# Fitting a nanobody to a HicA toxin

How does a binder grip a surface that mixes charged, polar and greasy groups? This site, on a type II toxin-antitoxin HicA family toxin from Streptosporangiaceae, spans an arginine-bearing helix and neighboring strands. Covering it displaces water, so buried polar groups need new partners and hydrocarbon needs a close fit. Every structure and binding effect here is computed, not measured.

Target: MSKGKGIMSRKEIAEIIRALTRQGFEVTMGGSGHWKVYKDGHLIGSLPATPSDDRGVRNAIAVLRRAGFIWPPTRG

Starting nanobody: QVQLQESGGGLVQAGGSLRLSCAASGSISSNSAMGWYRQAPGKEREFVATITRGGNTDYADSVKGRFTISRDNAKNTVYLQMNSLKPEDTAVYYCAVQYITDDDDVPYIDYWGQGTQVTVSS

The predicted pose of the binder on its target:
């Protein structure tokens, strides 16, 4: 990811969180500034609410996708 | 909107127990998480515990093994069982609901209760 386009916004994180909930994942924000993501009673990953590093966010999303999260949305 | 009513605070000796309750009224989405935060005098509010509708819990390290969060989804009520209390647990405890909205401009809202005082004497 280039530096000029590297940091995902708070709005984009919020869109991911809403997509997670629509796909049956549970999410909660604790004291760390990270959303914790659960599936089938297990913590499967996390996402920062205010991302500071695009690579960390991409890695976090990849973990969620391996657990069945569909992202980005398909265009059909 | 969401209104929160806490109860169960009080004065207790170190080693004692208390159970906090918080009932939420209003519209709560099926994926809203409920939780507890606390604030001691002169300190910032800190996370204590959260629980999802499905029962997934998270705890601050300082309370793990001593505090248990639970919820009754039919009553929209969250509980915090506090055992083995220490003087450092003294704080105002706040109930919180994290409500995830359908609005792109306001994606989530934190609702807070008025707080209940917990004082642990040595």
């Amino acid at each position: 990811m280039s530096k000029g386009k590297g940091i995902m916004s708070r709005k984009e994180i919020a869109e991911i969180i809403r997509a997670l909930t629509r796909q049956g994942f549970e999410v909660t924000m604790g004291g760390s500034g990270h959303w914790k993501v659960y599936k089938d009673g297990h913590l499967i990953g996390s996402l920062p609410a205010t991302p500071s590093d695009d690579r960390g966010v991409r890695n976090a999303i990849a973990v969620l996708r391996r657990a069945g999260f569909i992202w980005p949305p398909t265009r059909g | 909107q969401v209104q929160l009513q806490e109860s169960g605070g009080g004065l207790v000796q170190a080693g004692g127990s208390l159970r906090l309750s918080c009932a939420a009224s209003g519209s709560i989405s099926s994926n809203s998480a409920m939780g507890w935060y606390r604030q001691a005098p002169g300190k910032e509010r800190e996370f204590v515990a959260t629980i999802t509708r499905g029962g997934n819990t998270d705890y601050a390290d300082s309370v793990k093994g001593r505090f248990t969060i639970s919820r009754d989804n039919a009553k929209n009520t969250v509980y915090l069982q506090m055992n083995s209390l220490k003087p450092e647990d003294t704080a105002v405890y706040y109930c919180a609901v994290q409500y995830i909205t359908d609005d792109d401009d306001v994606p989530y809202i934190d609702y807070w209760g008025q707080g209940t005082q917990v004082t642990v004497s040595s």

Numbering is sequential along each chain, not by an antibody scheme. Each round swaps binder residues in the baseline, the best design so far.

## Tyr108 to Gly

Does Tyr108 to Gly weaken predicted binding? No, it is essentially unaffected, and the baseline stays. This CDR3 ring rests on target Trp35, which glycine only grazes, so that contact seems dispensable. Binder Asp104 also loses both a salt bridge to target Arg18 and an unfavorable approach to target Glu15.

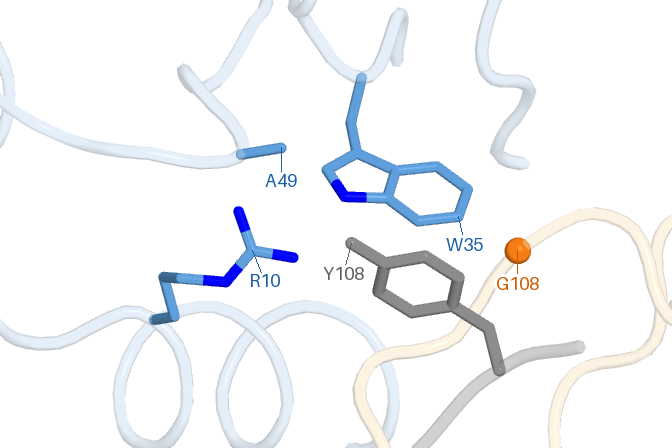
Tyr108 to Gly near target Arg10, Trp35 and Ala49, with the old side chain gray, the new orange and target residues blue. Here and below, any dashes link polar atoms that lie close in one sampled model; the description keeps to bonds found in a majority of the models.

## Asp102 to Glu

Any predicted binding penalty from Asp102 to Glu? None, and no bonus either, so it is dropped. In CDR3, aspartate has no lasting target contact, while the longer glutamate reaches target Arg22. Their salt bridge may merely repay the cost of shedding water.

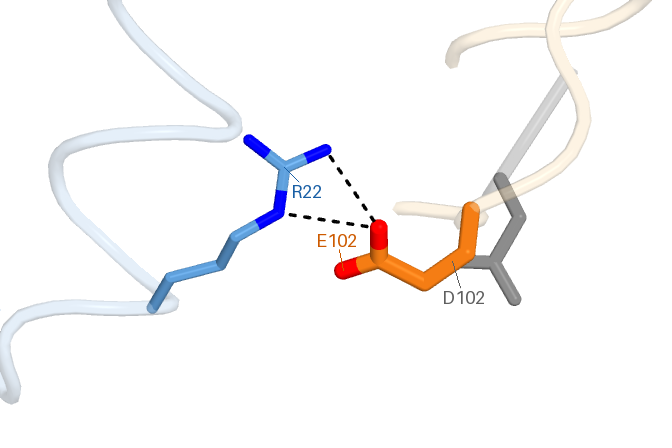
Asp102 to Glu beside target Arg22.

## Asp103 to Tyr and Asp104 to Gly

With Asp103 to Tyr and Asp104 to Gly, does predicted binding match, exceed or fall short of the baseline's? It exceeds it, and both swaps are kept. Asp103 only brushes target Arg18, while Asp104 pairs with it but lies near the like-charged target Glu15. Afterward, both positions and binder Thr101 make backbone hydrogen bonds to Arg18, and binder Pro107 gains target Ile17. Less repulsion and a better-seated CDR3 may both help, though neither swap is tested alone.

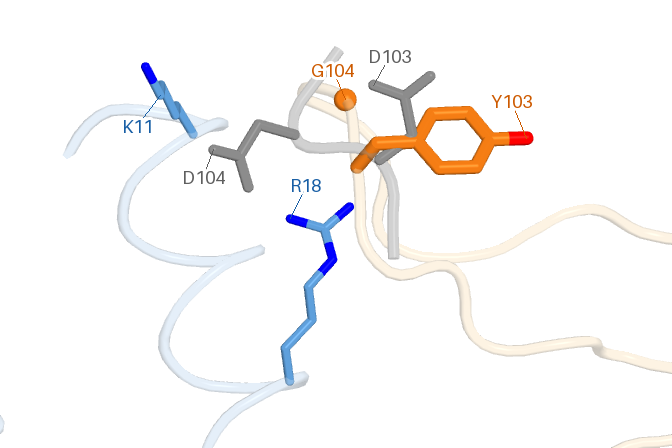
Asp103 to Tyr and Asp104 to Gly near target Lys11 and Arg18.

## Asp102 to Trp

Does Asp102 to Trp weaken the modelled interaction? Yes, severely, and it is discarded. Aspartate just skims target Arg18, and the tryptophan variant cannot be placed reliably. Since glutamate was tolerated earlier, bulk or lost charge may be responsible.

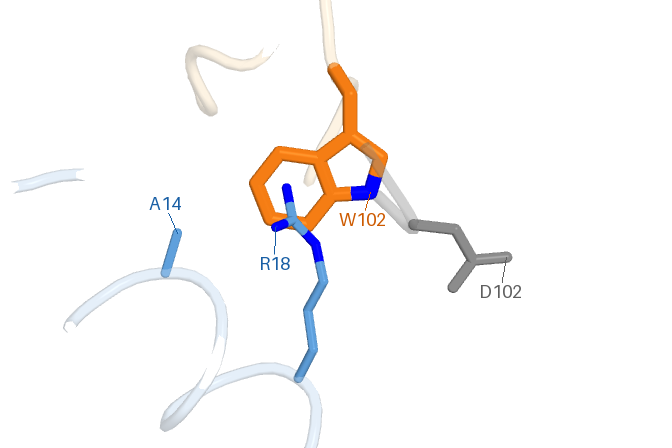
Asp102 to Trp, overlaid on the baseline pose, near target Ala14 and Arg18.

## Ile100 to Leu

Is there a predicted penalty for Ile100 to Leu? Yes, a large one, so isoleucine stays. This CDR3 residue nestles against target Thr21, Val27 and Trp35, whereas leucine keeps only Trp35. New hydrogen bonds to target Thr28 accompany lost ones to target Arg18. The side chains are isomers, so branching probably decides the fit.

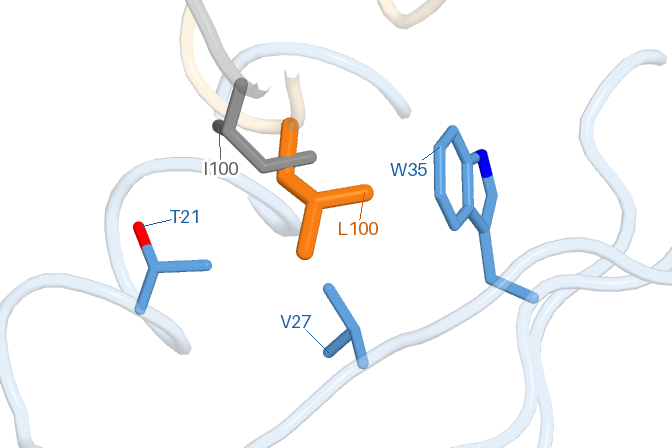
Ile100 to Leu among target Thr21, Val27 and Trp35.

## Asn56 to His and Tyr103 to Glu

How does computed binding with Asn56 to His and Tyr103 to Glu compare? It falls far short, and neither is kept. In CDR2, Asn56 hydrogen-bonds to target Glu26 and touches target Tyr38 and Gly41, while Tyr103 makes a backbone bond to target Arg18. The variant has no dependable pose to show which change hurts.

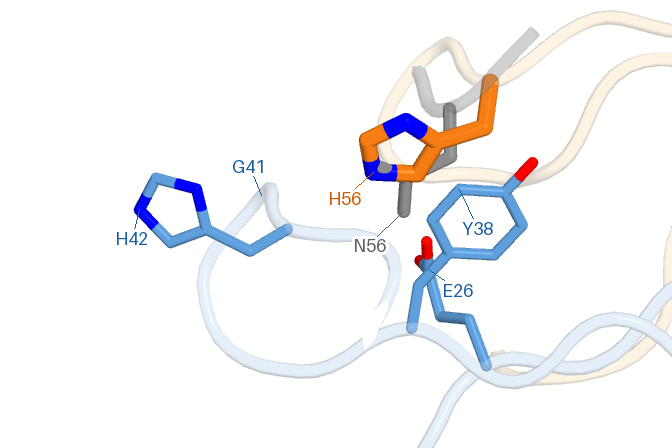
Asn56 to His near target Glu26, Tyr38, Gly41 and His42.

## Asp105 to Ala and Pro107 to Leu

Do Asp105 to Ala and Pro107 to Leu loosen the predicted interaction? Yes, greatly, and both are dropped. Alanine gives up aspartate's contact with target Arg10. Leucine keeps proline's contacts with target Ala14, Ile17 and Trp35 and adds Arg18, but binder Ile100 leaves target Thr21. Losing either the acid or proline's stiffness could unsettle CDR3.

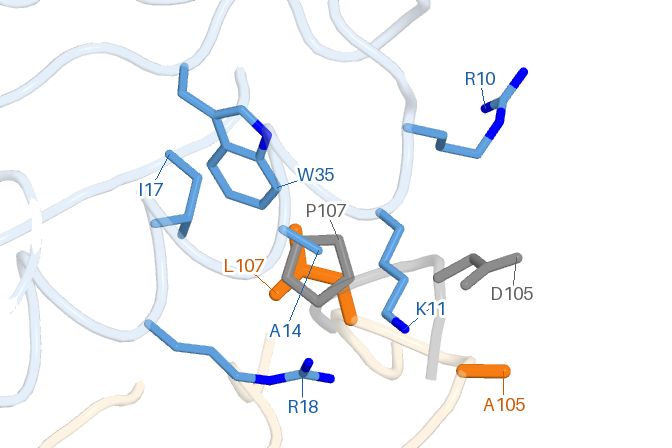
Asp105 to Ala and Pro107 to Leu near target Arg10, Ala14, Ile17, Arg18 and Trp35.

## Thr50 to Ile

Does Thr50 to Ile carry a predicted penalty? No, it brings a bonus and joins the baseline. Both versions of this CDR2 residue lean on target Thr28, but isoleucine replaces a hydroxyl with hydrocarbon, which may bury more comfortably. CDR3 contacts shift too: binder Ile100 gains target Ile17 and Arg18, and binder Asp102 adds a backbone bond to Arg18, while a few others lapse.

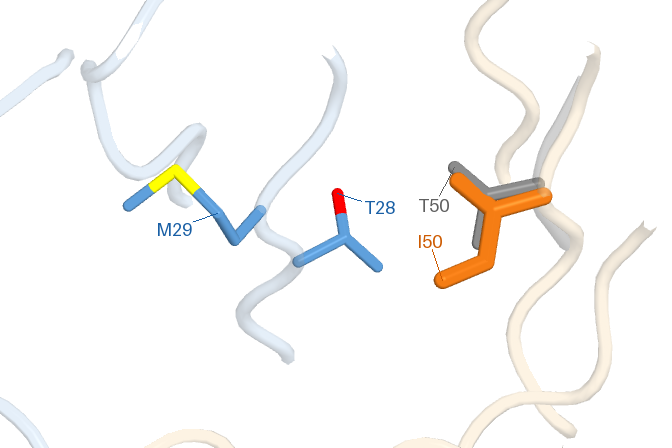
Thr50 to Ile beside target Thr28 and Met29.

## Asn31 to Thr and Gly54 to Arg

Where do Asn31 to Thr and Gly54 to Arg leave predicted binding? Level with the baseline, which stands. In CDR1, threonine settles against target Thr21, which asparagine hardly reaches. In CDR2, arginine keeps glycine's backbone bond to target Glu26, lies against that residue and bonds to the target Gly24 backbone. Binder Ile100 loses target Ile17 and Arg18, perhaps offsetting these gains.

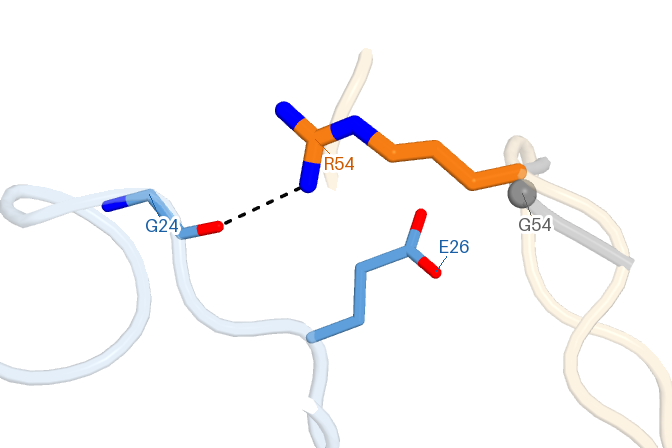
Gly54 to Arg near target Gly24 and Glu26.

## Asn56 to Ser and Asp105 to Tyr

Do Asn56 to Ser and Asp105 to Tyr weaken computed binding? Yes, sharply, so neither is adopted. Serine keeps target Glu26 and Tyr38 but misses Gly41. Tyrosine lies against target Arg10 and Ala49, where aspartate only skirts Arg10 and Arg18. Binder Thr101 and Gly104 lose their backbone bonds to Arg18, a plausible cost that cannot be assigned to either swap.

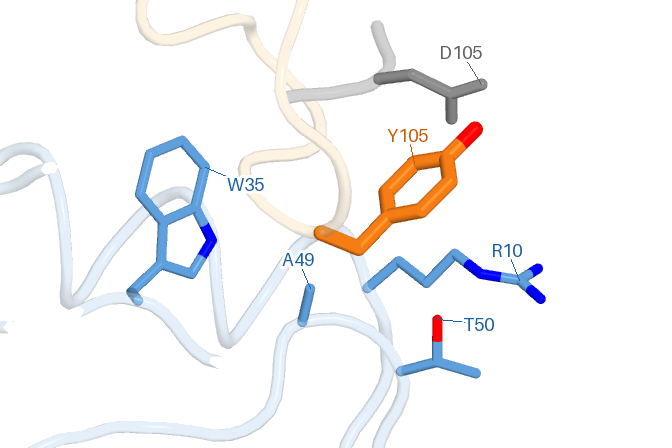
Asp105 to Tyr, with the old binder overlaid on the new pose, near target Arg10, Trp35, Ala49 and Thr50.

## Asn31 to Thr

Any predicted penalty from Asn31 to Thr alone? None, nor any gain, so the baseline holds. Threonine again firms up the faint contact with target Thr21. Binder Pro107 picks up target Ile17 and Arg18 as Ile100 releases them, apparently an even trade.

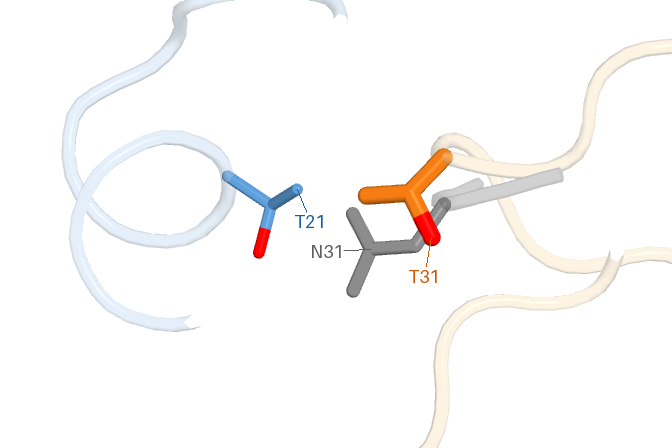
Asn31 to Thr beside target Thr21.

## Ile100 to Leu, with Ile50 present

Does Ile100 to Leu now match, beat or trail the baseline's predicted binding? It trails badly and is set aside. Isoleucine spans target Ile17, Arg18, Thr21, Val27 and Trp35, while leucine holds only Ile17 and Trp35. Losing Thr21 and Val27 in both rounds strengthens the case for shape.

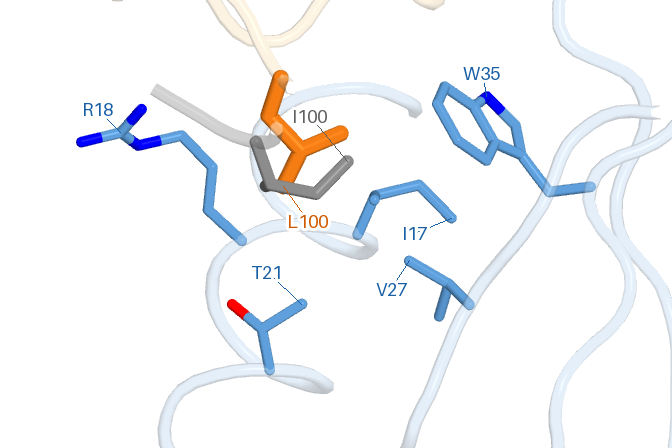
Ile100 to Leu among target Ile17, Arg18, Thr21, Val27 and Trp35.

## Ile50 to Ser and Ile100 to Gln

Is modelled binding weaker with Ile50 to Ser and Ile100 to Gln? Yes, much weaker, and both isoleucines stay. No credible pose emerges. Polar groups probably suit the spots against target Thr28 and around target Val27 and Trp35 poorly, but their separate costs are unknown.

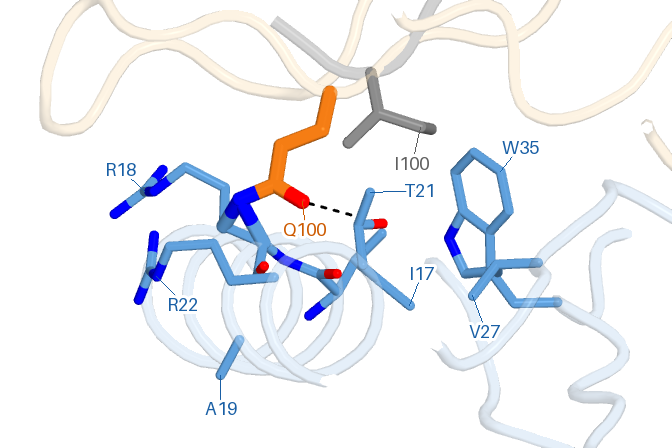
Ile100 to Gln near target Ile17, Arg18, Thr21, Val27 and Trp35.

## Gly54 to Arg

Does Gly54 to Arg alone cost any predicted affinity? No, and it earns none, so glycine remains. The backbone bond to target Glu26 persists, and arginine again adds contacts with Glu26 and target Gly24. Pinning down a flexible side chain may cancel their value.

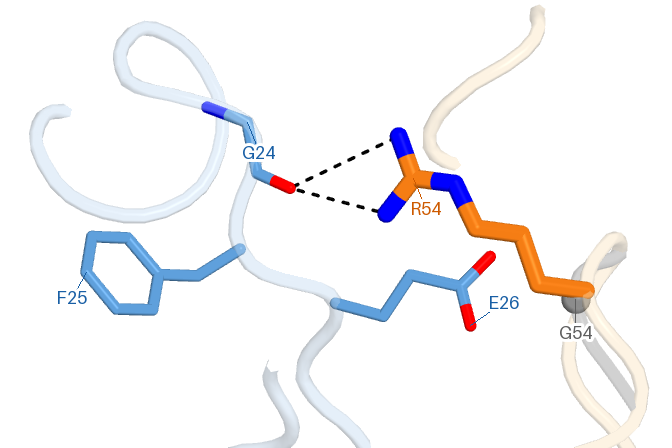
Gly54 to Arg near target Gly24, Phe25 and Glu26.

## Asp58 to Trp

How does Asp58 to Trp measure up in predicted binding? It falls far short and is dropped. This CDR2 aspartate forms a salt bridge with target Lys36, and the variant finds no trustworthy pose. Lost charge, added bulk or both could explain it.

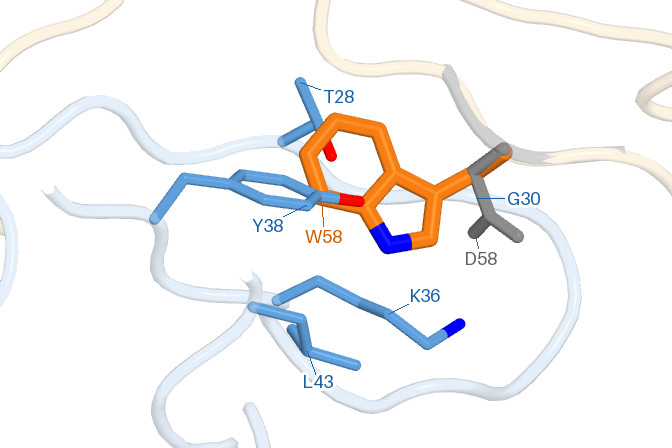
Asp58 to Trp, overlaid on the baseline pose, near target Thr28, Lys36 and Tyr38.

## Ile50 to Gln and Asp58 to Asn

Do Ile50 to Gln and Asp58 to Asn weaken the predicted interaction? Yes, drastically, with no reliable pose, so the baseline stands. Glutamine makes the residue facing target Thr28 polar, and asparagine removes the charge facing target Lys36. Either could be responsible.

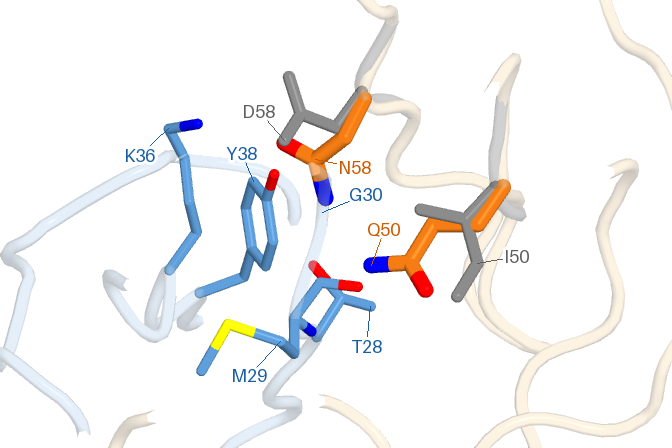
Ile50 to Gln and Asp58 to Asn, overlaid on the baseline pose, near target Thr28, Met29 and Lys36.

## What does this target want?

The best design carries Thr50 to Ile, Asp103 to Tyr and Asp104 to Gly. Its predicted binding far exceeds the starting nanobody's, with moderate confidence in the interface.

Final nanobody: QVQLQESGGGLVQAGGSLRLSCAASGSISSNSAMGWYRQAPGKEREFVAIITRGGNTDYADSVKGRFTISRDNAKNTVYLQMNSLKPEDTAVYYCAVQYITDYGDVPYIDYWGQGTQVTVSS

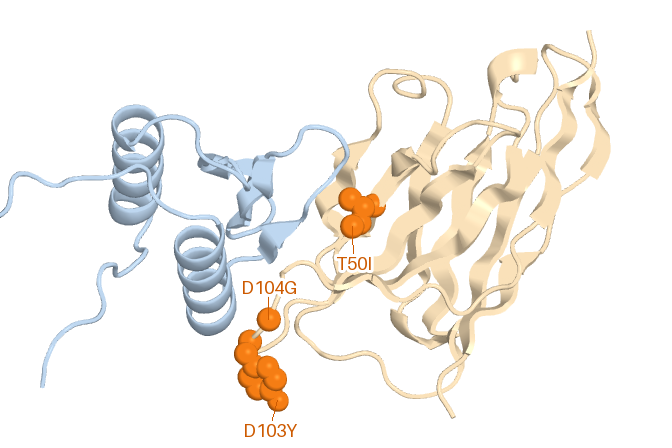
The final complex, with the target pale blue, the binder pale orange and changed side chains as orange spheres.

The predictions favor isoleucine at binder position 100, bridging the target's helix and strands, and at 50, against target Thr28. They favor a CDR3 that holds target Arg18 through backbone hydrogen bonds from positions 101 to 104, with Val106 and Pro107 covering target Trp35. In CDR2, the best design keeps small polar Thr52 and Asn56 at target Glu26, and acidic Asp58 at target Lys36.

Extra contacts from binder positions 31 and 54, or a salt bridge from 102, bring no predicted gain. The predictions argue against leucine at 100 and tryptophan at 58 or 102. More tentatively, because the evidence comes from paired swaps, they discourage an acid at 104, serine or glutamine at 50, and replacing Asn56, Asp105 or Pro107.